The antibody Fv in this run covered a largely helical surface of bovine Active breakpoint cluster region-related protein (ABR), together with loops near both ends of the target sequence. All structures and binding effects described here were computed, and none has been tested by experiment.

Target sequence: VKISVVTKRERSKVPYIVRQCVEEVEKRGIEEVGIYRISGVATDIQALKAVFDANNKDILLMLSDMDINAIAGTLKLYFRELPEPLLTDRLYPAFMEGIALSDPAAKENCMMHLLRSLPDPNLITFLFLLEHLKRVAEKEPVNKMSLHNLATVFGPTLLRPSEVESKAHLTSAADIWSHDVMAQVQVLLYYLQHPPISF

Starting design: VH: EVQLVQSGGGLVKPGGSLRLSCAASGFTFSDYYMNWVRQAPGKGLEWVSWISYSGDYTYYADSVKGRFTISRDNAKNSLYLQMNSLRAEDTAVYYCARELSLSGYYDAFDIWGQGTMVTVSS VL: DIQMTQSPSSVSASIGDRVTITCRASQSISSYLNWYQQKPGKAPKLLIYAASSLQSGVPSRFSGSGSGTYFTLTISSLQAEDFAVYFCQQYYSTPYTFGGGTKVDIK

The predicted pose of the binder on its target:
């Protein structure tokens, strides 16, 4: 289900699953070594996702008892399973072109314009997530998660080519992985290092 | 100076229409979500409507849904509330309000207009 | 809809007193709660956002705490300019809702 449908149905700016998972990581995962990098137990992740999908009244109890790495994994799974990536597949070529610009002023103008080209729910949710990841990185001395580590985890999760674009680049799986993944990481790293100030 | 300046209120009969305006200055209007909040004489605050920075997404209180329309014109730095089918219970001071943060993490109404009185009576 | 219940509805206090106002939500709203001050004939003024964050320009005698369903606003040493009505407001989901208000009067 698209984010725009979810936020309208929930009468909120950011999907409930995103808000709840982020809040729990803020409460008890900020100092967890390897948060977001370490995998949670797959069956716990699927179970929590199913409870969120069903809007089960037991969500809050389940969150309080669940391993924090499974909660972080549920957040990652949510973004990976979106029918359209958070930064949209339509804008994927533009993000790839923008991050490749060499002039810093031109790059900043382009990258900020691209954020404004997102649908409002996508932009709001991205900024919400970005703020959270910055706070995680601020605790790097304890949790060992740098901005680069977080960008490596979330870049490919949030920015993916369309099915058509994927086929156009298909020469081998290895080529797609190494080329696109590195660029996807750089896009998210750029925003973590140059957060939008005047939105 | 950051300001929201309101206009368009007044006295109207039940069933009538009014359009409220809110002019922004001193900040980049198109970067902010905007809200309308009302306060009946001697009463508390009631949220009325919300609009996204682009104008593409809106939410309404149930009491006004279908009768009121929030809109914005970012080229003119202006926010509007079109009020139709007005009822006596819509009598209130109406405030426009800017949200503190776009992220949805720290949302609060940090800048308010001066208020515009709307009176609905026969 | 999320109902916000404020207590007390009014309080009489002297300058220098510690005043505590409470706000209870009908369901968990995390920390998505704001506090406003309103003086007669004026628009509300933001004091506290995100339950505990002090707005720029607001004196440090104001503080907020709480999460989930129970929140407090505390004025550590009441001043003459603090006599006003105080409102909590949730922004967890629409409709955004306000508490009924707490009037702080001079004793």
């Amino acid at each position: 289900v698209k984010i725009s449908v979810v936020t309208k149905r929930e009468r909120s700016k950011v999907p409930y699953i995103v808000r709840q998972c982020v809040e729990e990581v803020e409460k008890r995962g900020i100092e967890e070594v390897g948060i977001y990098r370490i995998s949670g137990v797959a069956t716990d992740i699927q179970a929590l996702k199913a409870v969120f999908d069903a809007n089960n009244k037991d969500i809050l109890l389940m969150l309080s008892d669940m391993d924090i790495n499974a909660i972080a994994g549920t957040l990652k799974l949510y973004f990976r399973e979106l029918p359209e990536p958070l930064l949209t597949d339509r804008l994927y070529p533009a993000f790839m072109e923008g991050i490749a610009l060499s002039d810093p002023a031109a790059k900043e103008n382009c990258m900020m314009h691209l954020l404004r080209s997102l649908p409002d729910p996508n932009l709001i949710t991205f900024l919400f997530l970005l703020e959270h990841l910055k706070r995680v990185a601020e605790k790097e001395p304890v949790n060992k998660m740098s901005l680069h580590n977080l960008a490596t985890v979330f870049g490919p999760t949030l920015l993916r080519p369309s099915e058509v674009e994927s086929k156009a680049h298909l020469t081998s799986a290895a080529d797609i992985w190494s080329h696109d993944v590195m660029a996807q990481v750089q896009v998210l790293l750029y925003y973590l290092q140059h957060p939008p100030i005047s939105f | 100076e950051v300001q929201l300046v309101q206009s368009g209120g007044g006295l109207v009969k039940p069933g009538g229409s009014l359009r409220l305006s809110c002019a922004a200055s001193g900040f980049t209007f198109s970067d902010y979500y905007m809200n309308w909040v009302r306060q009946a004489p001697g009463k508390g605050l009631e949220w009325v409507s919300w609009i996204s920075y682009s104008g593409d997404y809106t939410y309404y209180a149930d009491s006004v849904k279908g009768r009121f329309t929030i809109s914005r014109d970012n080229a003119k730095n202006s926010l509007y509330l079109q009020m139709n089918s007005l009822r006596a219970e819509d009598t209130a001071v109406y405030y426009c309000a800017r949200e503190l943060s776009l992220s949805g993490y720290y949302d609060a109404f940090d800048i308010w207009g001066q208020g515009t009185m709307v009176t609905v009576s026969s | 809809d999320i109902q916000m219940t404020q207590s007390p509805s009014s309080v009489s206090a002297s300058i220098g007193d510690r005043v505590t106002i409470t706000c209870r939500a009908s369901q968990s709203i995390s920390s998505y709660l704001n506090w406003y001050q309103q003086k007669p004939g004026k628009a509300p003024k933001l004091l506290i956002y995100a339950a505990s964050s002090l707005q720029s320009g607001v004196p440090s005698r104001f503080s907020g705490s709480g999460s989930g369903t129970y929140f407090t606003l505390t004025i550590s040493s009441l001043q003459a300019e603090d006599f006003a009505v105080y409102f909590c407001q949730q922004y967890y989901s629409t409709p955004y809702t306000f508490g009924g208000g707490t009037k702080v009067d001079i004793k």

Numbering is sequential along each chain; antibody residues are marked VH or VL, and unmarked residues belong to ABR. At the start, K13 lay against VH Y33 and VH W50 and formed salt bridges with VH E99 and VH D107. CDR-H2 hydrogen-bonded to D120, CDR-H3 covered L127 and F128, and VL reached R11, Y16, R19 and E23. Each variant was built on and compared with the best design so far, called the reference.

## Variant 1: CDR-H2 and CDR-H3

With VH W50Y/G104A, predicted affinity increased greatly, and this became the reference. VH Y50 rested against K13 as the tryptophan had. VH G104 had only grazed I124 and F128, whereas alanine packed against K13 and I124, and VH Y53 gained contacts with D120 and I124. A closer fit may explain the gain, but neither replacement was tested alone.

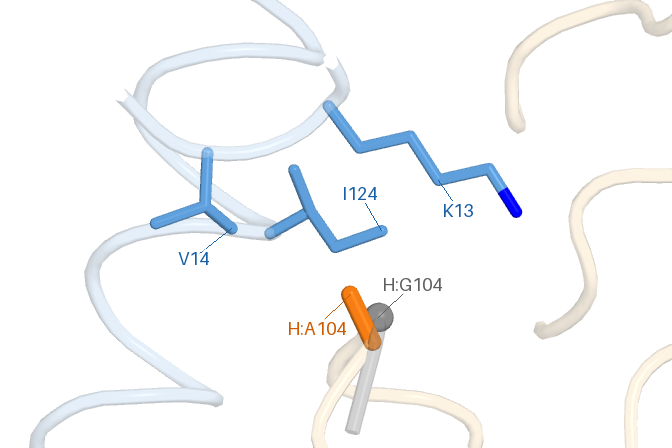
VH G104A beside K13, V14 and I124, with the old residue in gray, the new one in orange and the target in blue. These views use one predicted model apiece and draw its polar contacts as dashes; the text counts only contacts that most of the models share.

## Variant 2: an aspartate in CDR-H2

VH Y59D left computed binding about the same and was not kept. The tyrosine had packed against R11; aspartate preserved that contact and added a salt bridge, while VH D107 lost its packing on K13. The new charge pair may have barely repaid the cost of shedding water.

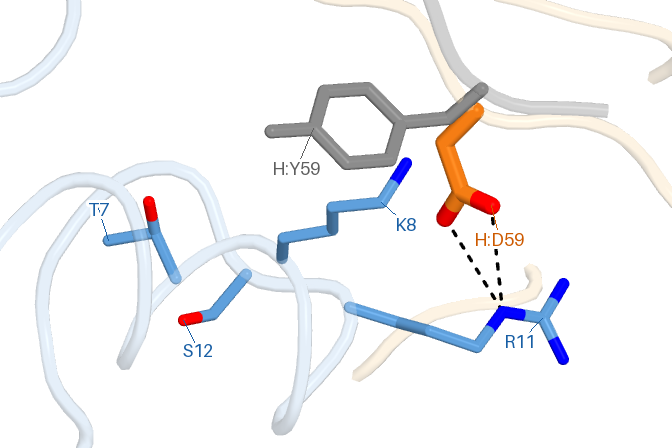
VH Y59D with T7, K8, R11 and S12.

## Variant 3: three VH replacements

VH Y59D/S101V/A104N made the modelled interaction much weaker and was discarded. The pose shifted: VH N104 met R135 instead of K13 and I124, VH Y50 left K13, and VH S103 lost L127 and E131. New contacts of VH V101 with F199 and VH D59's salt bridge to R11 did not compensate. Asparagine may have been too large for the alanine's site.

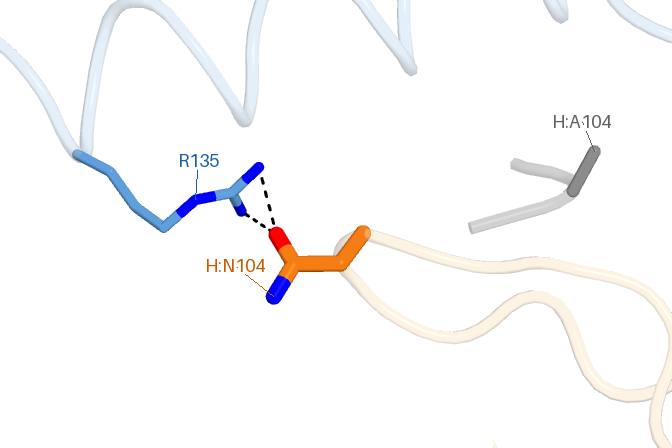
VH A104N near R135, with the old binder laid onto the new pose.

## Variant 4: an arginine and a glycine

Predicted affinity was essentially unchanged by VH S54R/A104G, so the reference stood. Arginine traded the serine's side-chain hydrogen bond to D120 for bonds to the backbone of R116 and L118, while glycine gave up the alanine's packing. Either the effects cancelled or both were small.

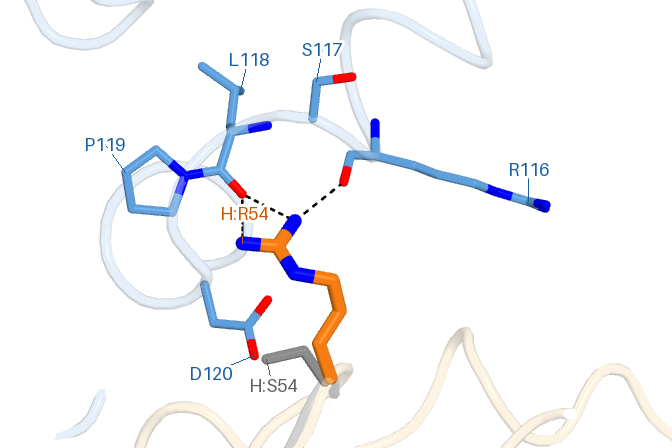
VH S54R alongside R116, S117, L118, P119 and D120.

## Variant 5: an arginine in CDR-L1

Computed binding went down with VL Y32R, and the tyrosine stayed. Its ring had lain against R19, whereas arginine merely brushed F128, and CDR-H3 lost contacts with E131 and H132. A positive side chain was probably a poor neighbor for R19.

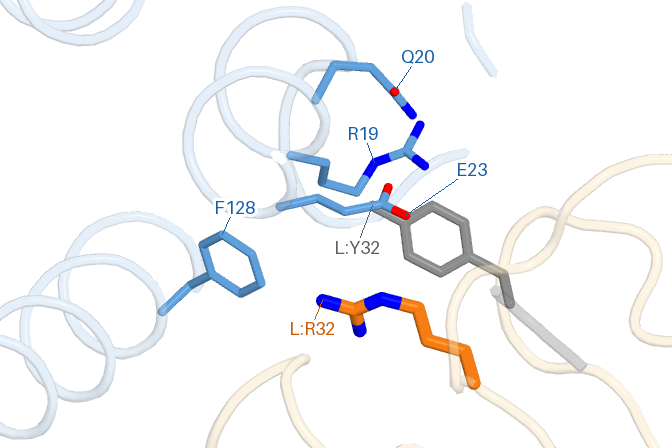
VL Y32R with R19, Q20, E23 and F128.

## Variant 6: replacements in three loops

The modelled interface deteriorated with VH Y59D/A104G plus VL Y96W, which were not kept. VH D59 again paired with R11, and VL W96, like the tyrosine, hardly reached K13. The alanine's packing disappeared, as did the contacts of VH S103 with E131 and VH Y105 with H132. CDR-H3 may have loosened, though no single replacement can be blamed.

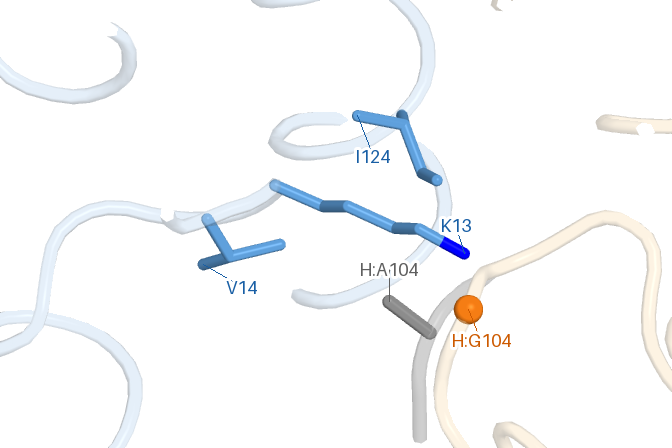
VH A104G next to K13, V14 and I124.

## Variant 7: two CDR-H3 replacements

For VH A104G/D107E, predicted affinity was higher, making it the new reference. Glutamate packed against K13 and formed a salt bridge, just as aspartate had, while glycine lost the alanine's packing. These contacts do not explain the gain, although the longer acid might have met K13 with less strain. Alanine at VH 104 was evidently dispensable here.

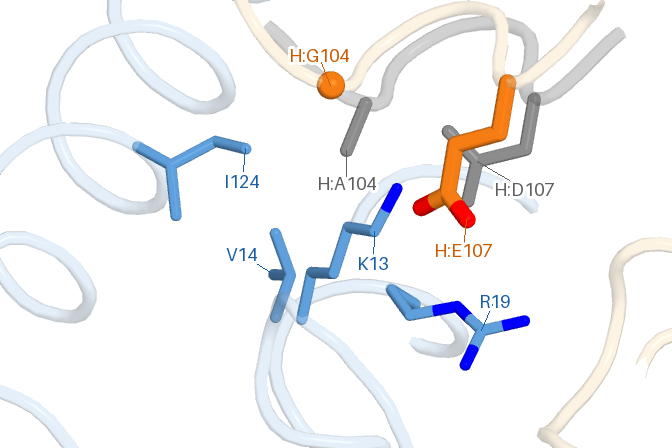
VH A104G/D107E with K13, V14, R19 and I124.

## Variant 8: new charges in both chains

VH Y50Q/E107R with VL Y92L/T94E sent computed binding far down and was rejected. No reliable pose emerged, so the new contacts could not be read. Previously, both VH positions had held K13, VL Y92 had touched Y16 and R19, and VL T94 had bonded to R11. Reversing the charge beside K13 is a plausible cause, but it was not isolated.

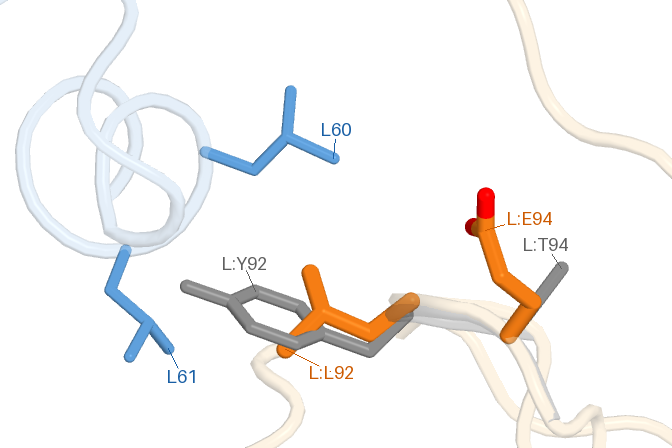
VL Y92L/T94E with L60 and L61, the old binder laid onto the new pose.

## Variant 9: replacements across four loops

Predicted affinity decreased sharply with VH T28H/G55Y/Y57L/S103A and VL Y32E, and none was retained. VL E32 gained a salt bridge to R19 and VH H28 reached S198, while contacts at VH 55 and VH 57 changed little. However, VH A103 exchanged the serine's contacts with L127, F128 and E131 for a backbone bond to R135, VH Y53 lost D120, and VH Y105 lost E26. Those losses probably outweighed the additions.

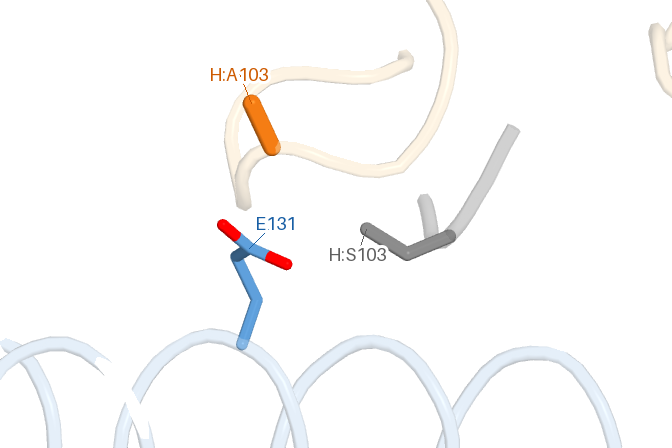
VH S103A near E131, with the old binder superimposed on the new pose.

## Variant 10: two aspartates

With VH Y59D/E107D, predicted affinity was probably lower, and the reference was unchanged. VH D59 gained a salt bridge to R11 as VL D1 lost its own, and VH D107 kept the glutamate's contacts with K13. Since VH Y59D alone had been neutral, this tentatively suggests a preference for glutamate at VH 107.

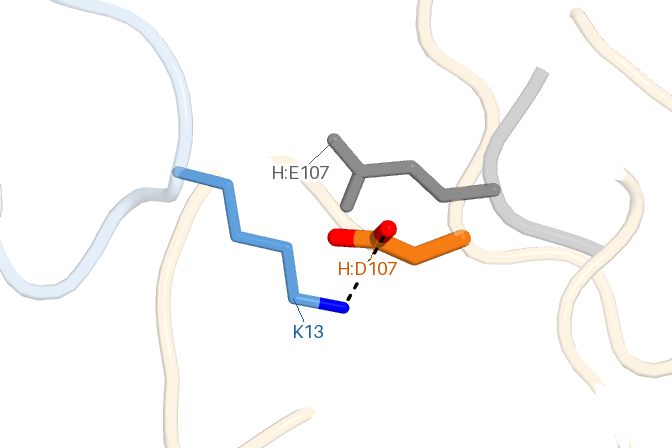
VH E107D beside K13.

## Variant 11: CDR-H3 and CDR-L3

The modelled interaction held about steady with VH Y106S/E107D and VL T94Y, which were not adopted. VL Y94 kept the backbone bonds to R11, spread over R11, S12 and K13, and hydrogen-bonded to K13. VH D107 retained the salt bridge, but VH Y50 and VL Y96 lost contacts with K13, and VH S106 lacked the tyrosine's bond to R135. Gains and losses seem to have balanced.

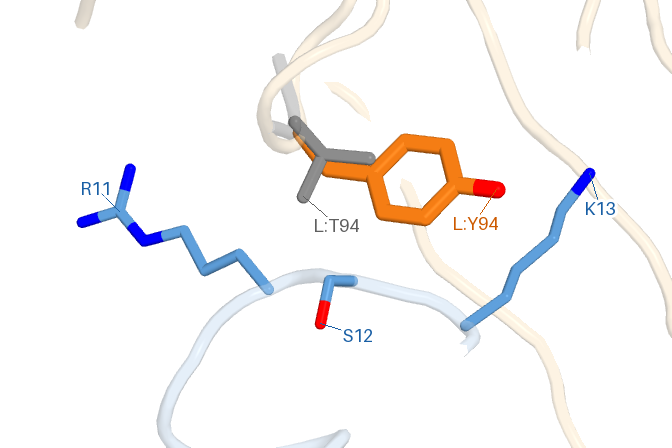
VL T94Y with R11, S12 and K13.

## Variant 12: all three VH loops

Computed binding went up with VH D31S/D56S/Y59D/S101T/L102P, and this became the reference. VH S31 swapped a salt bridge with R116 for packing and a hydrogen bond to the backbone of F199, while VH T28 settled against S198. VH P102 gave up the leucine's contact with I197, VH S56 and VH T101 made little or no contact, and VH D59 paired with R11. A better fit at the target's C-terminal end is possible, but the credit belongs to the set.

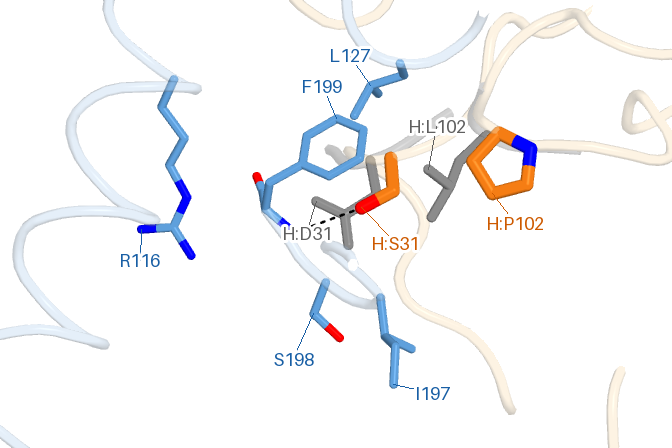
VH D31S/L102P with R116, L127, I197, S198 and F199.

## Variant 13: a reversion in CDR-H2

VH D59Y made no appreciable difference to predicted affinity, so aspartate stayed. Tyrosine packed against K8 and R11 in place of the salt bridge. This agreed with variant 2 and suggested that the gain in variant 12 came from its other replacements.

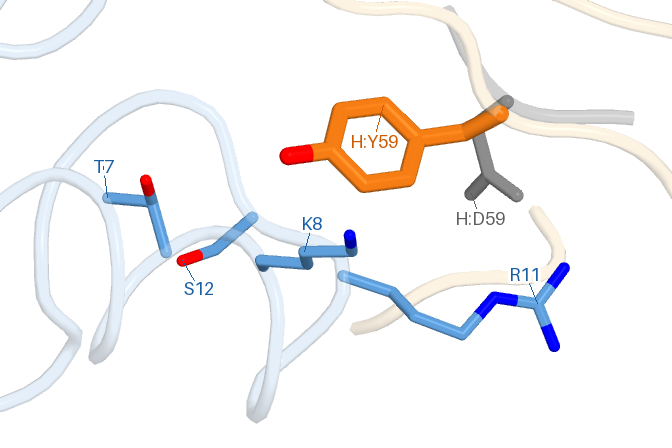
VH D59Y with T7, K8, R11 and S12.

## Variant 14: two CDR-H2 serines

The modelled interface deteriorated severely with VH S52K/S54T, and the variant was dropped. Both serines had hydrogen-bonded to D120; after their replacement, the antibody could not be placed with confidence. Although lysine complements aspartate in charge, this site probably lacked room for the bulkier pair.

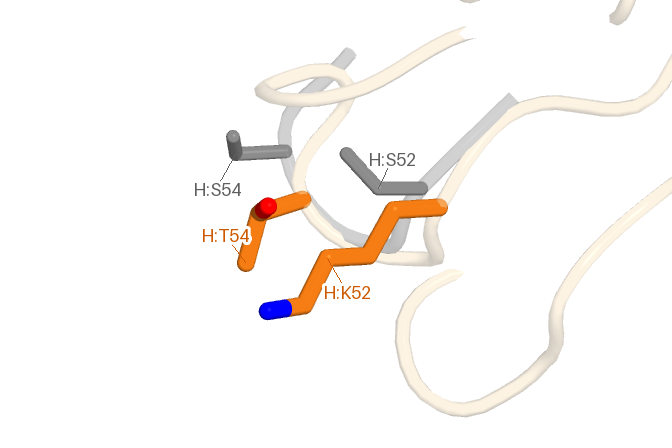
VH S52K/S54T, with the old binder laid onto the new pose and no target residue close enough to draw.

## The final design and what the predictions favor

Variant 12 was the best overall, with far higher predicted affinity than the start. It carried VH D31S/W50Y/D56S/Y59D/S101T/L102P/D107E and an unchanged VL.

Final design: VH: EVQLVQSGGGLVKPGGSLRLSCAASGFTFSSYYMNWVRQAPGKGLEWVSYISYSGSYTDYADSVKGRFTISRDNAKNSLYLQMNSLRAEDTAVYYCARELTPSGYYEAFDIWGQGTMVTVSS VL: DIQMTQSPSSVSASIGDRVTITCRASQSISSYLNWYQQKPGKAPKLLIYAASSLQSGVPSRFSGSGSGTYFTLTISSLQAEDFAVYFCQQYYSTPYTFGGGTKVDIK

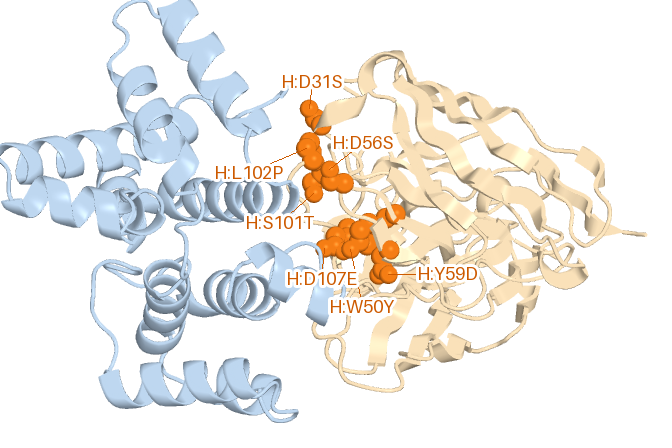
The final complex, with ABR in pale blue, the binder in pale orange and side chains that differ from the start as orange spheres.

The predictions favored surrounding K13 with tyrosines at VH 33 and VH 50 and an acid at VH 99. Glutamate was tentatively preferred at VH 107, although it was not among the final model's main contacts. D120 was held by small hydroxyl side chains at VH 52 and VH 54, flanked by VH Y53 and VH Y57. VH S103, VH Y105 and VH Y106 covered the helix from L127 to R135, with glycine or alanine acceptable at VH 104. VL Y32 engaged R19 and E23, while the small polar VH T28 and VH S31 met S198 and F199. Beside R11, VH 59 accepted tyrosine or aspartate.

The predictions disfavored arginine at VL 32 and combinations that enlarged the serines at D120, put a positive charge beside K13 or disturbed the bond between VH S103 and E131. An added salt bridge was not enough by itself to raise computed binding.